Shaping a Minibinder Against a CHRD Domain

The surface our binder covers is a stretch of beta strands and their neighbouring loops, offering hydrophobic side chains, histidines and exposed backbone. It belongs to a CHRD domain-containing protein from Acidobacteriota, and our sequence may be just one domain of it. Every structure and binding outcome here is computed rather than measured.

The target: MKRLSVPVVAILLLAAACTKNSTSATTTPATAANPTFTAALSPANEVPPVTNAESGVSGTANITFVTTKDAAGNITSATVTFAVTLGGFPAGSAINIAHIHEGPSTCVCPVVVNTTLGPGDVTVANGLTSFTKTVSAAADVTQRILANPSGFYFNVHSTLNPGGVARGTLVKLG

The starting binder, 80 residues long: MSKDFEIEFKSDEKVTFLRIKKGDTTITLQLSKNDEGYYILDFIKDGPKKTEGDEIEVDEEEYEKIKKILRELYELISKL

Co-folded model of the target and the binder:
């Protein structure tokens, strides 16, 4: 059995300063802080665009990677944390799944990272919801996202809009 | 320790959800419909080295058949 806990724990401890309020912090010197991306989530970005009662939904996904690298600097593993906030839901709305897809946000493209969100995991109340999920992401997908985030989009699916209620292209923050 | 499958099943009028985990692999199937005539099957495989998934639009007849299949699969796997 290999024990890989020490490097991962140390990285997580360094990231602990990145809570709340905000800003995905990035300003660690040459070993930049955990790469962070945002997606502005809009029903108008859906394919086809959402025109039903959820057309007023909006929100943001903050997506932060923690990577492990080999001596040559190649990513060997990654985890990703999704922090998602959405508002503007009509009464009775439910969200069920959410993913990162590889492709322009104008397509219906393959899933490459699954949040593992499932039905009933989150409550939509007073038109608002938020959730946080941390999952593993494949090393090669992570490298592609870090190299070209605009080639990926985040999509949230609802019961009323099973193909997606709101999506947005990934944009690097610091 | 008779089984190493972890299984989650949820079903209501509009959503049928089956998640099966064995070892480092998770398969998730979600069949959905809405009041506007959309019927969608989401399939996701989370493997140790990559995630793959897609959405397939289905018709009402396919939706009803798949809904029965997912429940039968859940019942079968639950007995392993």
């Amino acid at each position: 059995m290999k024990r890989l806990s020490v490097p991962v724990v140390a990285i997580l401890l360094l990231a602990a300063a990145c809570t709340k309020n905000s800003t995905s912090a990035t300003t660690t010197p040459a070993t930049a802080a955990n790469p962070t991306f945002t997606a502005a989530l809009s029903p108008a970005n859906e394919v086809p665009p959402v025109t039903n009662a959820e057309s007023g939904v909006s929100g943001t996904a903050n997506i932060t990677f923690v990577t492990t690298k080999d001596a040559a600097g190649n990513i060997t593993s990654a985890t990703v944390t999704f922090a998602v906030t959405l508002g503007g839901f009509p009464a009775g709305s439910a969200i069920n799944i959410a993913h990162i897809h590889e492709g322009p946000s104008t397509c219906v493209c393959p899933v490459v990272v699954n949040t593992t969100l499932g039905p009933g995991d989150v409550t939509v109340a007073n038109g608002l919801t938020s959730f946080t999920k941390t999952v593993s992401a494949a090393a090669d997908v992570t490298q592609r996202i870090l190299a070209n985030p605009s080639g990926f989009y985040f999509n949230v699916h609802s019961t009323l809009n099973p193909g997606g209620v709101a999506r947005g292209t990934l944009v690097k923050l610091g | 320790m008779s089984k190493d499958f972890e299984i989650e099943f949820k079903s209501d009028e509009k959503v049928t959800f089956l998640r099966i985990k064995k070892g480092d692999t998770t398969i998730t199937l979600q069949l959905s419909k809405n009041d506007e005539g959309y019927y969608i099957l989401d399939f996701i495989k989370d493997g140790p080295k990559k995630t793959e998934g897609d959405e397939i639009e289905v018709d009402e007849e396919e939706y009803e058949k798949i809904k029965k299949i997912l429940r039968e699969l859940y019942e079968l796997i639950s007995k392993l």

Each design mutates the best binder so far, which we call the parent sequence.

Design 1. We begin with Thr51→Ser in the binder's fifth strand, where threonine rests against the target's Val112. Predicted affinity falls. The binder shifts, and Ser51 makes a backbone hydrogen bond with the target's Asp140 instead. Threonine's methyl group probably helps seat the strand on the valine, and we keep it.

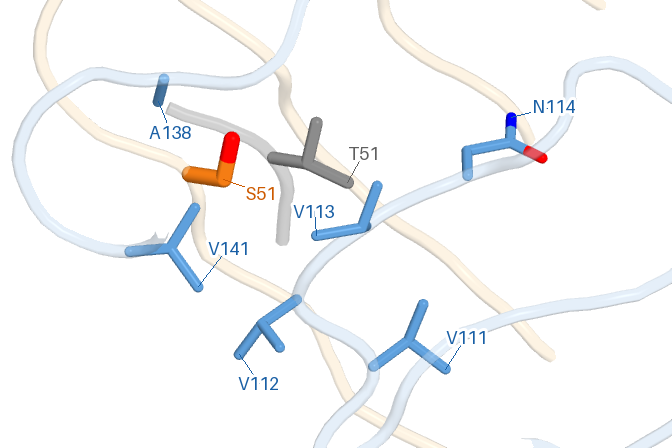
Thr51→Ser near the target's Val111, Val112 and Asn114, with the old side chain gray, the new one orange and target residues blue. The close-ups each come from a single predicted structure, whose polar contacts are dashed; some don't hold up in repeat predictions, and the text doesn't count them.

Design 2. Next is Lys10→Arg in the first strand. The lysine lies against the target's Pro119, hydrogen-bonds to its backbone and forms a salt bridge with Asp121. In the prediction, this design outperforms the parent sequence. Arginine keeps all these interactions, while the binder's Gln30 and Glu55 reach the target's Asn96 and Val108, respectively. Its broader charged tip may bridge backbone and acid more comfortably. We carry Arg10 forward.

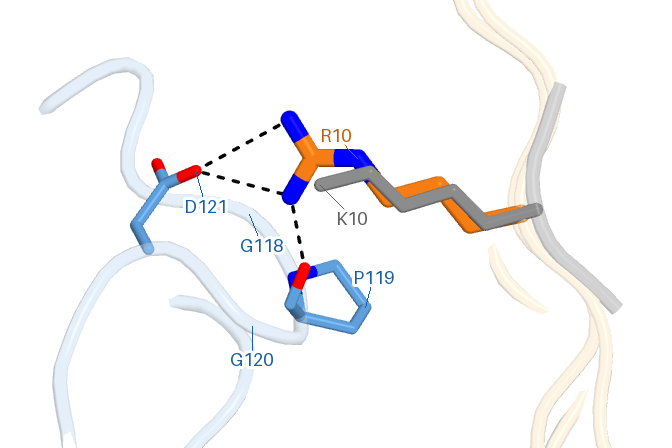
Lys10→Arg beside the target's Pro119 and Asp121.

Design 3. Glu36→Asn changes a loop residue that only grazes the target's Asn52 in the parent sequence. The modelled complex appears far less stable. Asn36 finds no lasting partner, and the binder's Asn34 leaves the target's Leu160. Glutamate's charge or reach may matter, but these contacts hardly explain so large a drop.

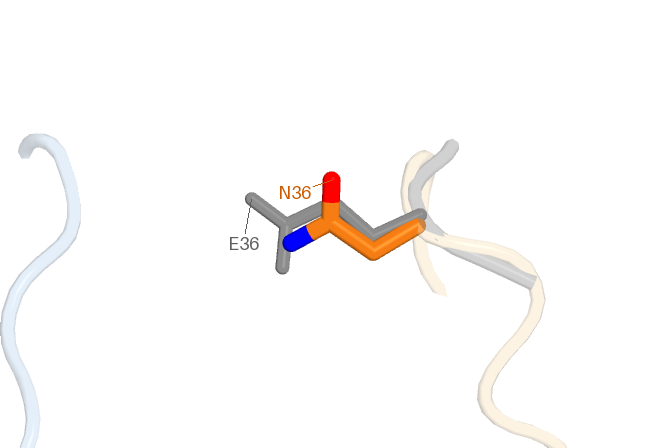
Glu36→Asn, with the old binder overlaid on the new pose and no target residue near enough to draw.

Design 4. We pair Arg10→Lys, at the target's Pro119 and Asp121, with Ile40→Ala, where the fourth strand leans on the target's Pro162. The bottom line is poorer predicted binding. Lysine retains the local interactions, but alanine scarcely reaches the proline. Lost hydrophobic contact may contribute, though we have also undone the mutation from design 2.

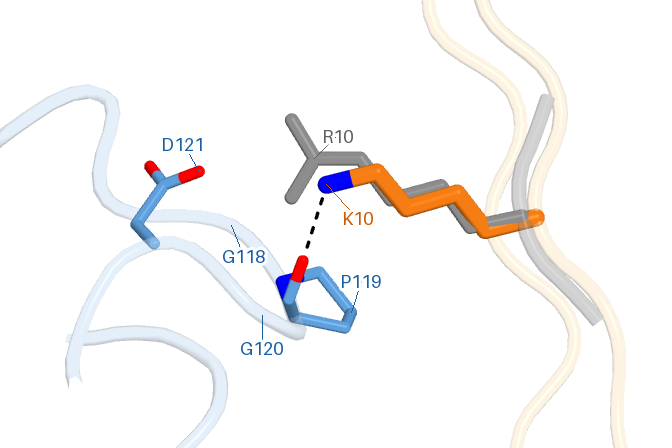
Arg10→Lys alongside the target's Pro119 and Asp121.

Design 5. Now we take Arg19→Leu with Asp46→Leu. The arginine, in the second strand, hydrogen-bonds to the backbone of the target's Thr116; the aspartate, in the fourth, to its Asn114. Predicted affinity drops. The binder moves, with Leu19 just brushing Thr116 and Leu46 settling on the target's Ser136, Ala137 and Ala138. Leucine side chains cannot hydrogen-bond, so either loss could be responsible.

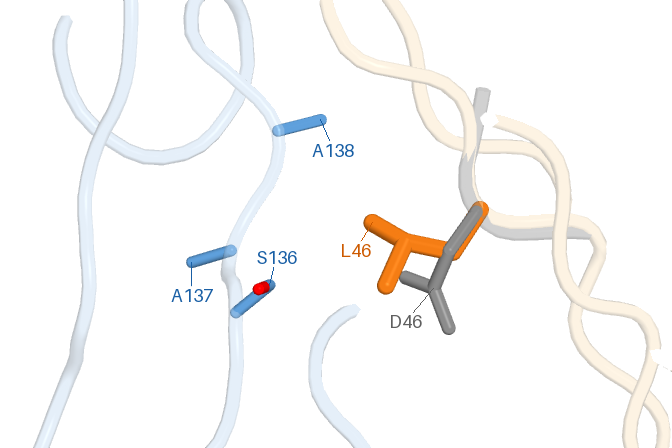
Asp46→Leu by the target's Ser136, Ala137 and Ala138, with the old binder overlaid on the new pose.

Design 6. Here Arg10→Lys, at the target's Pro119 and Asp121, accompanies Gln30→Tyr, where the third strand meets the target's Asn96 and Ile97. The pair is predicted to underperform the parent sequence. Tyrosine keeps both of glutamine's contacts, while Lys10 loses the salt bridge. Giving up arginine could account for the decline, so tyrosine's own effect is unclear.

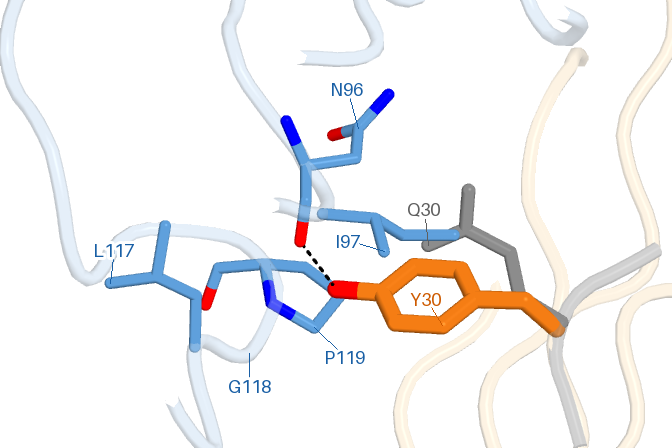
Gln30→Tyr next to the target's Asn96 and Ile97.

Design 7. Asp42→Glu and Asp46→Pro alter fourth-strand residues that touch the target's Ile97 and Asn114, respectively. The computed complex appears far less stable, and no reliable binding position emerges from which to read contacts. Proline may disrupt the strand, or the longer glutamate may not fit.

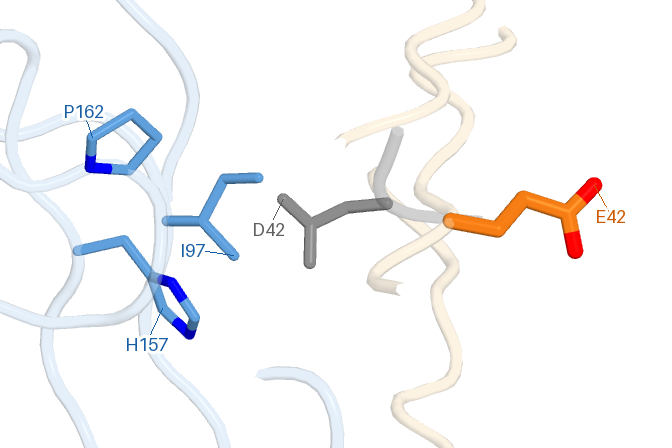
Asp42→Glu with the target's Ile97, His157 and Pro162.

Design 8. We combine Ile44→Glu, in the fourth strand against the target's His99 and Asn114, with Glu55→Trp, in the fifth against its Val108. The verdict is much poorer predicted binding. Glu44 hydrogen-bonds to both of isoleucine's partners and Trp55 lies on the target's Gly163, but the binder's Arg10 loses its salt bridge and Ser32 leaves the target's Pro162. The new hydrogen bonds may not repay the cost of burying a charge, or tryptophan may be too bulky.

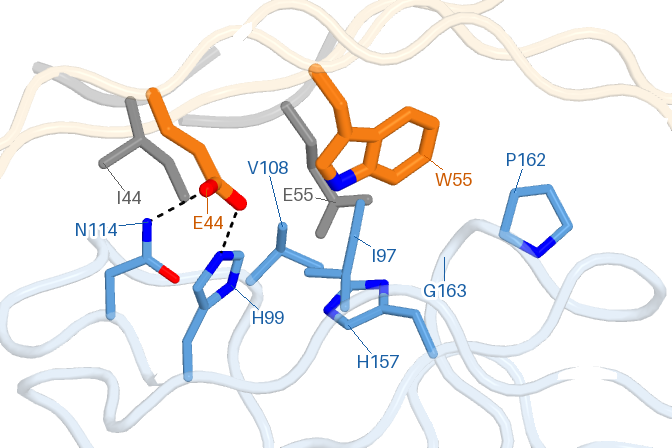
Ile44→Glu and Glu55→Trp among the target's His99, Val108, Asn114 and Gly163.

Design 9. Glu36→Thr and Glu55→Asp replace one glutamate that skims the target's Asn52 and another that rests on its Val108. Predicted affinity falls sharply. Thr36 has no stable contact, and Asp55 only brushes the target's His101, His157 and Gly163. Aspartate keeps the charge but may lack the reach, although design 3 shows that changing position 36 alone can be costly.

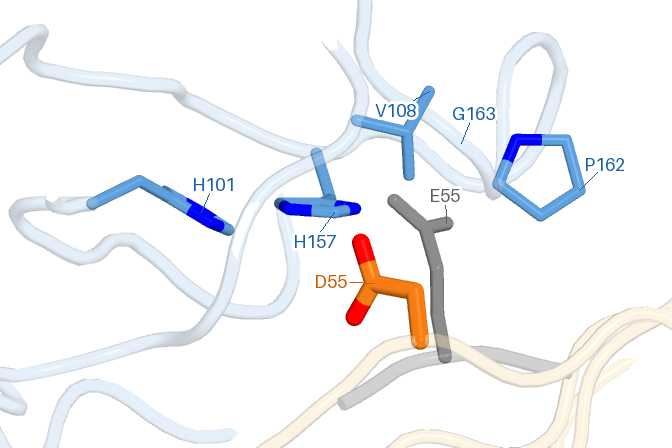
Glu55→Asp near the target's His101, Val108, His157 and Gly163.

Design 10. Asp42→Arg, facing the target's Ile97, comes with Gly53→Ala, where the fifth strand makes a backbone-to-backbone hydrogen bond with the target's Val111. Against the parent sequence, the prediction is far worse. The binder's placement becomes uncertain. Arginine adds bulk and reverses the charge, while alanine's methyl might crowd the strand pairing; we cannot separate the two.

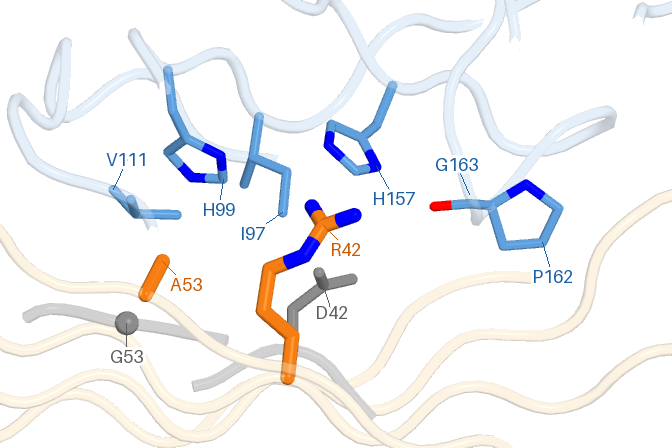
Asp42→Arg and Gly53→Ala, overlaid on the earlier pose, near the target's Ile97, His99 and Val111.

Design 11. We try Arg19→Tyr with Glu52→Lys. The arginine bonds to the backbone of the target's Thr116, while the fifth-strand glutamate hardly touches its Val111. The modelled complex appears less stable. Both new residues make only glancing contact, and the binder shifts, taking its Phe17 off the target's Pro119. The missing backbone bond is a plausible cause, though the charge reversal may contribute.

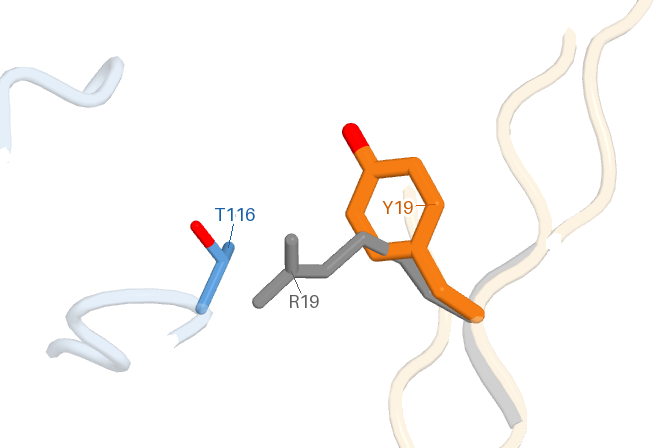
Arg19→Tyr by the target's Thr116, with the old binder overlaid on the new pose.

Design 12. Gln30→Tyr, at the target's Asn96 and Ile97, now joins Lys49→Leu, in a loop that grazes the target's Ala138 and Asp140. The upshot is improved predicted binding. In a shifted pose, Tyr30 keeps both contacts and adds a hydrogen bond to Asn96, while the binder's Phe17 reaches Ile97. Leu49 remains peripheral. A ring with a hydroxyl plausibly suits this mixed polar and hydrophobic patch, but neither mutation is tested alone. Unlike design 6, this one retains Arg10. Both mutations enter the parent sequence.

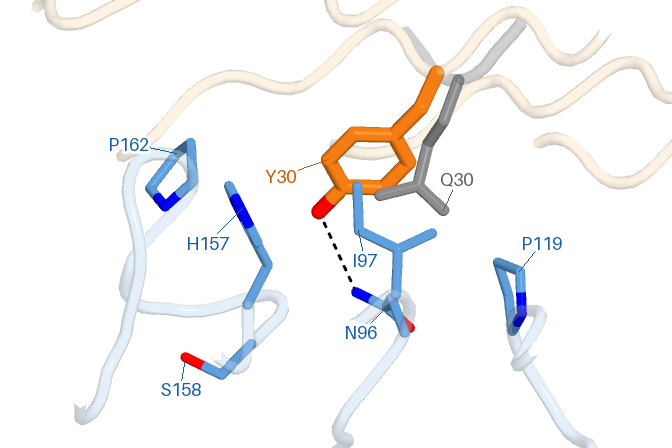
Gln30→Tyr among the target's Asn96, Ile97 and His157.

Design 13. Lys33→Thr changes a third-strand residue at the fringe of the target's Thr159 and Pro162, and Ile44→Val one lying against its His99, Val111 and Asn114. Predicted affinity rises. Both keep the same partners, so the contacts do not explain the gain. Threonine and valine both favor beta strands, and the smaller side chains may fit more easily. We keep both.

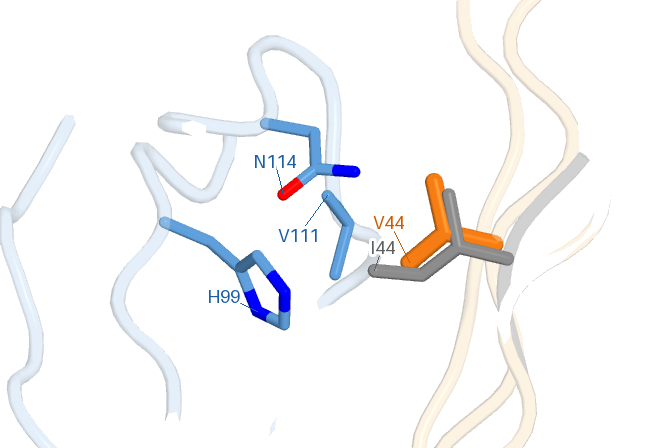
Ile44→Val against the target's His99, Val111 and Asn114.

Design 14. Now Arg19→Tyr comes alone, where arginine hydrogen-bonds to the backbone of the target's Thr116 and Leu117. It is predicted to fall far short of the parent sequence. The pose shifts and tyrosine merely skims Thr116. The binder's Arg10 regains a salt bridge with the target's Asp121, but that does not compensate. Together with designs 5 and 11, this suggests that arginine's long, hydrogen-donating side chain anchors the loop.

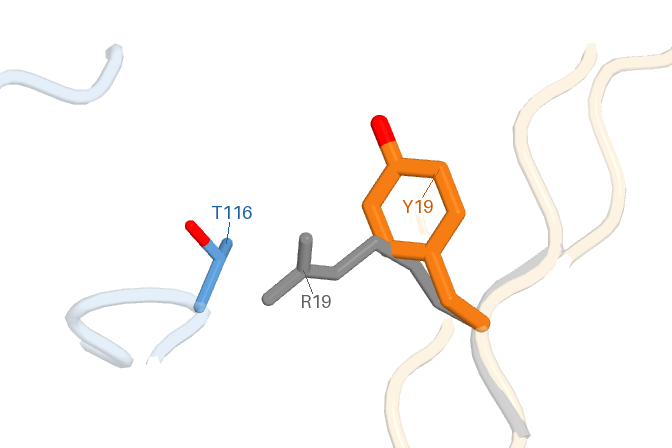
Arg19→Tyr beside the target's Thr116, with the old binder overlaid on the new pose.

Design 15. Asp42→Leu also comes alone, at the contact with the target's Ile97. The computed complex appears far less stable, with no dependable pose. A hydrophobic neighbour might seem to invite leucine, yet designs with glutamate, arginine or leucine here all lose a clear placement. The site may need a short, polar side chain, though the contacts cannot confirm this.

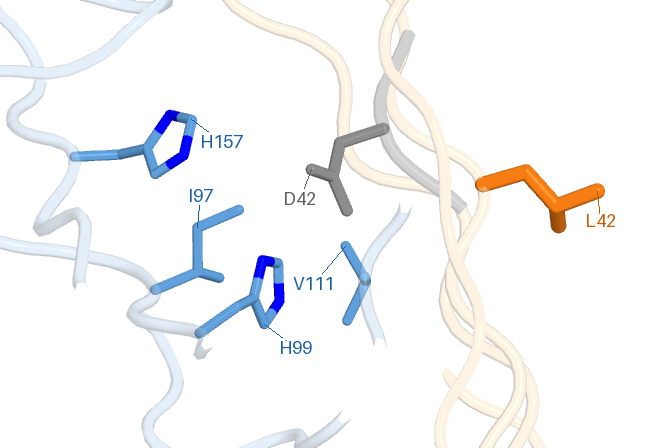
Asp42→Leu, overlaid on the earlier pose, near the target's Ile97, His99 and His157.

Our best binder is therefore design 13, carrying Lys10→Arg, Gln30→Tyr, Lys33→Thr, Ile44→Val and Lys49→Leu. It is predicted to bind far better than the start, with a confidently modelled interface.

Its sequence: MSKDFEIEFRSDEKVTFLRIKKGDTTITLYLSTNDEGYYILDFVKDGPLKTEGDEIEVDEEEYEKIKKILRELYELISKL

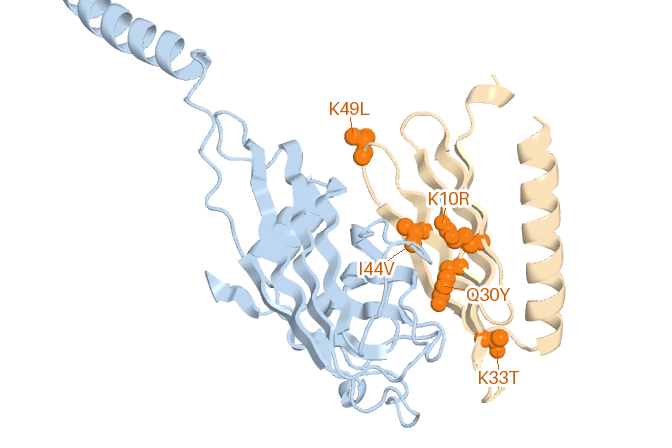
The whole final complex, with the target pale blue, the binder pale orange and side chains that differ from the start as orange spheres.

So what does this target want? The predictions favor arginines at binder positions 10 and 19, bonding to the target's loop backbone from Thr116 to Pro119, with Phe17 packed alongside. They favor Thr51 on the target's Val112 and a short Asp42 by its Ile97. With less certainty, since these are changed only in pairs, they favor Tyr30 at the target's Asn96 and Ile97, hydrophobic Ile40 on Pro162, compact Val44 by His99, Asp46 bonding to Asn114, Gly53 pairing with Val111, and Glu55 reaching Val108 and His157.

They argue against replacing the binder's Arg19 with leucine or tyrosine, enlarging Asp42, or shortening Glu36 despite its faint contact. Proline in the fourth strand and a charge at position 44 are also suspect, although neither is tested alone.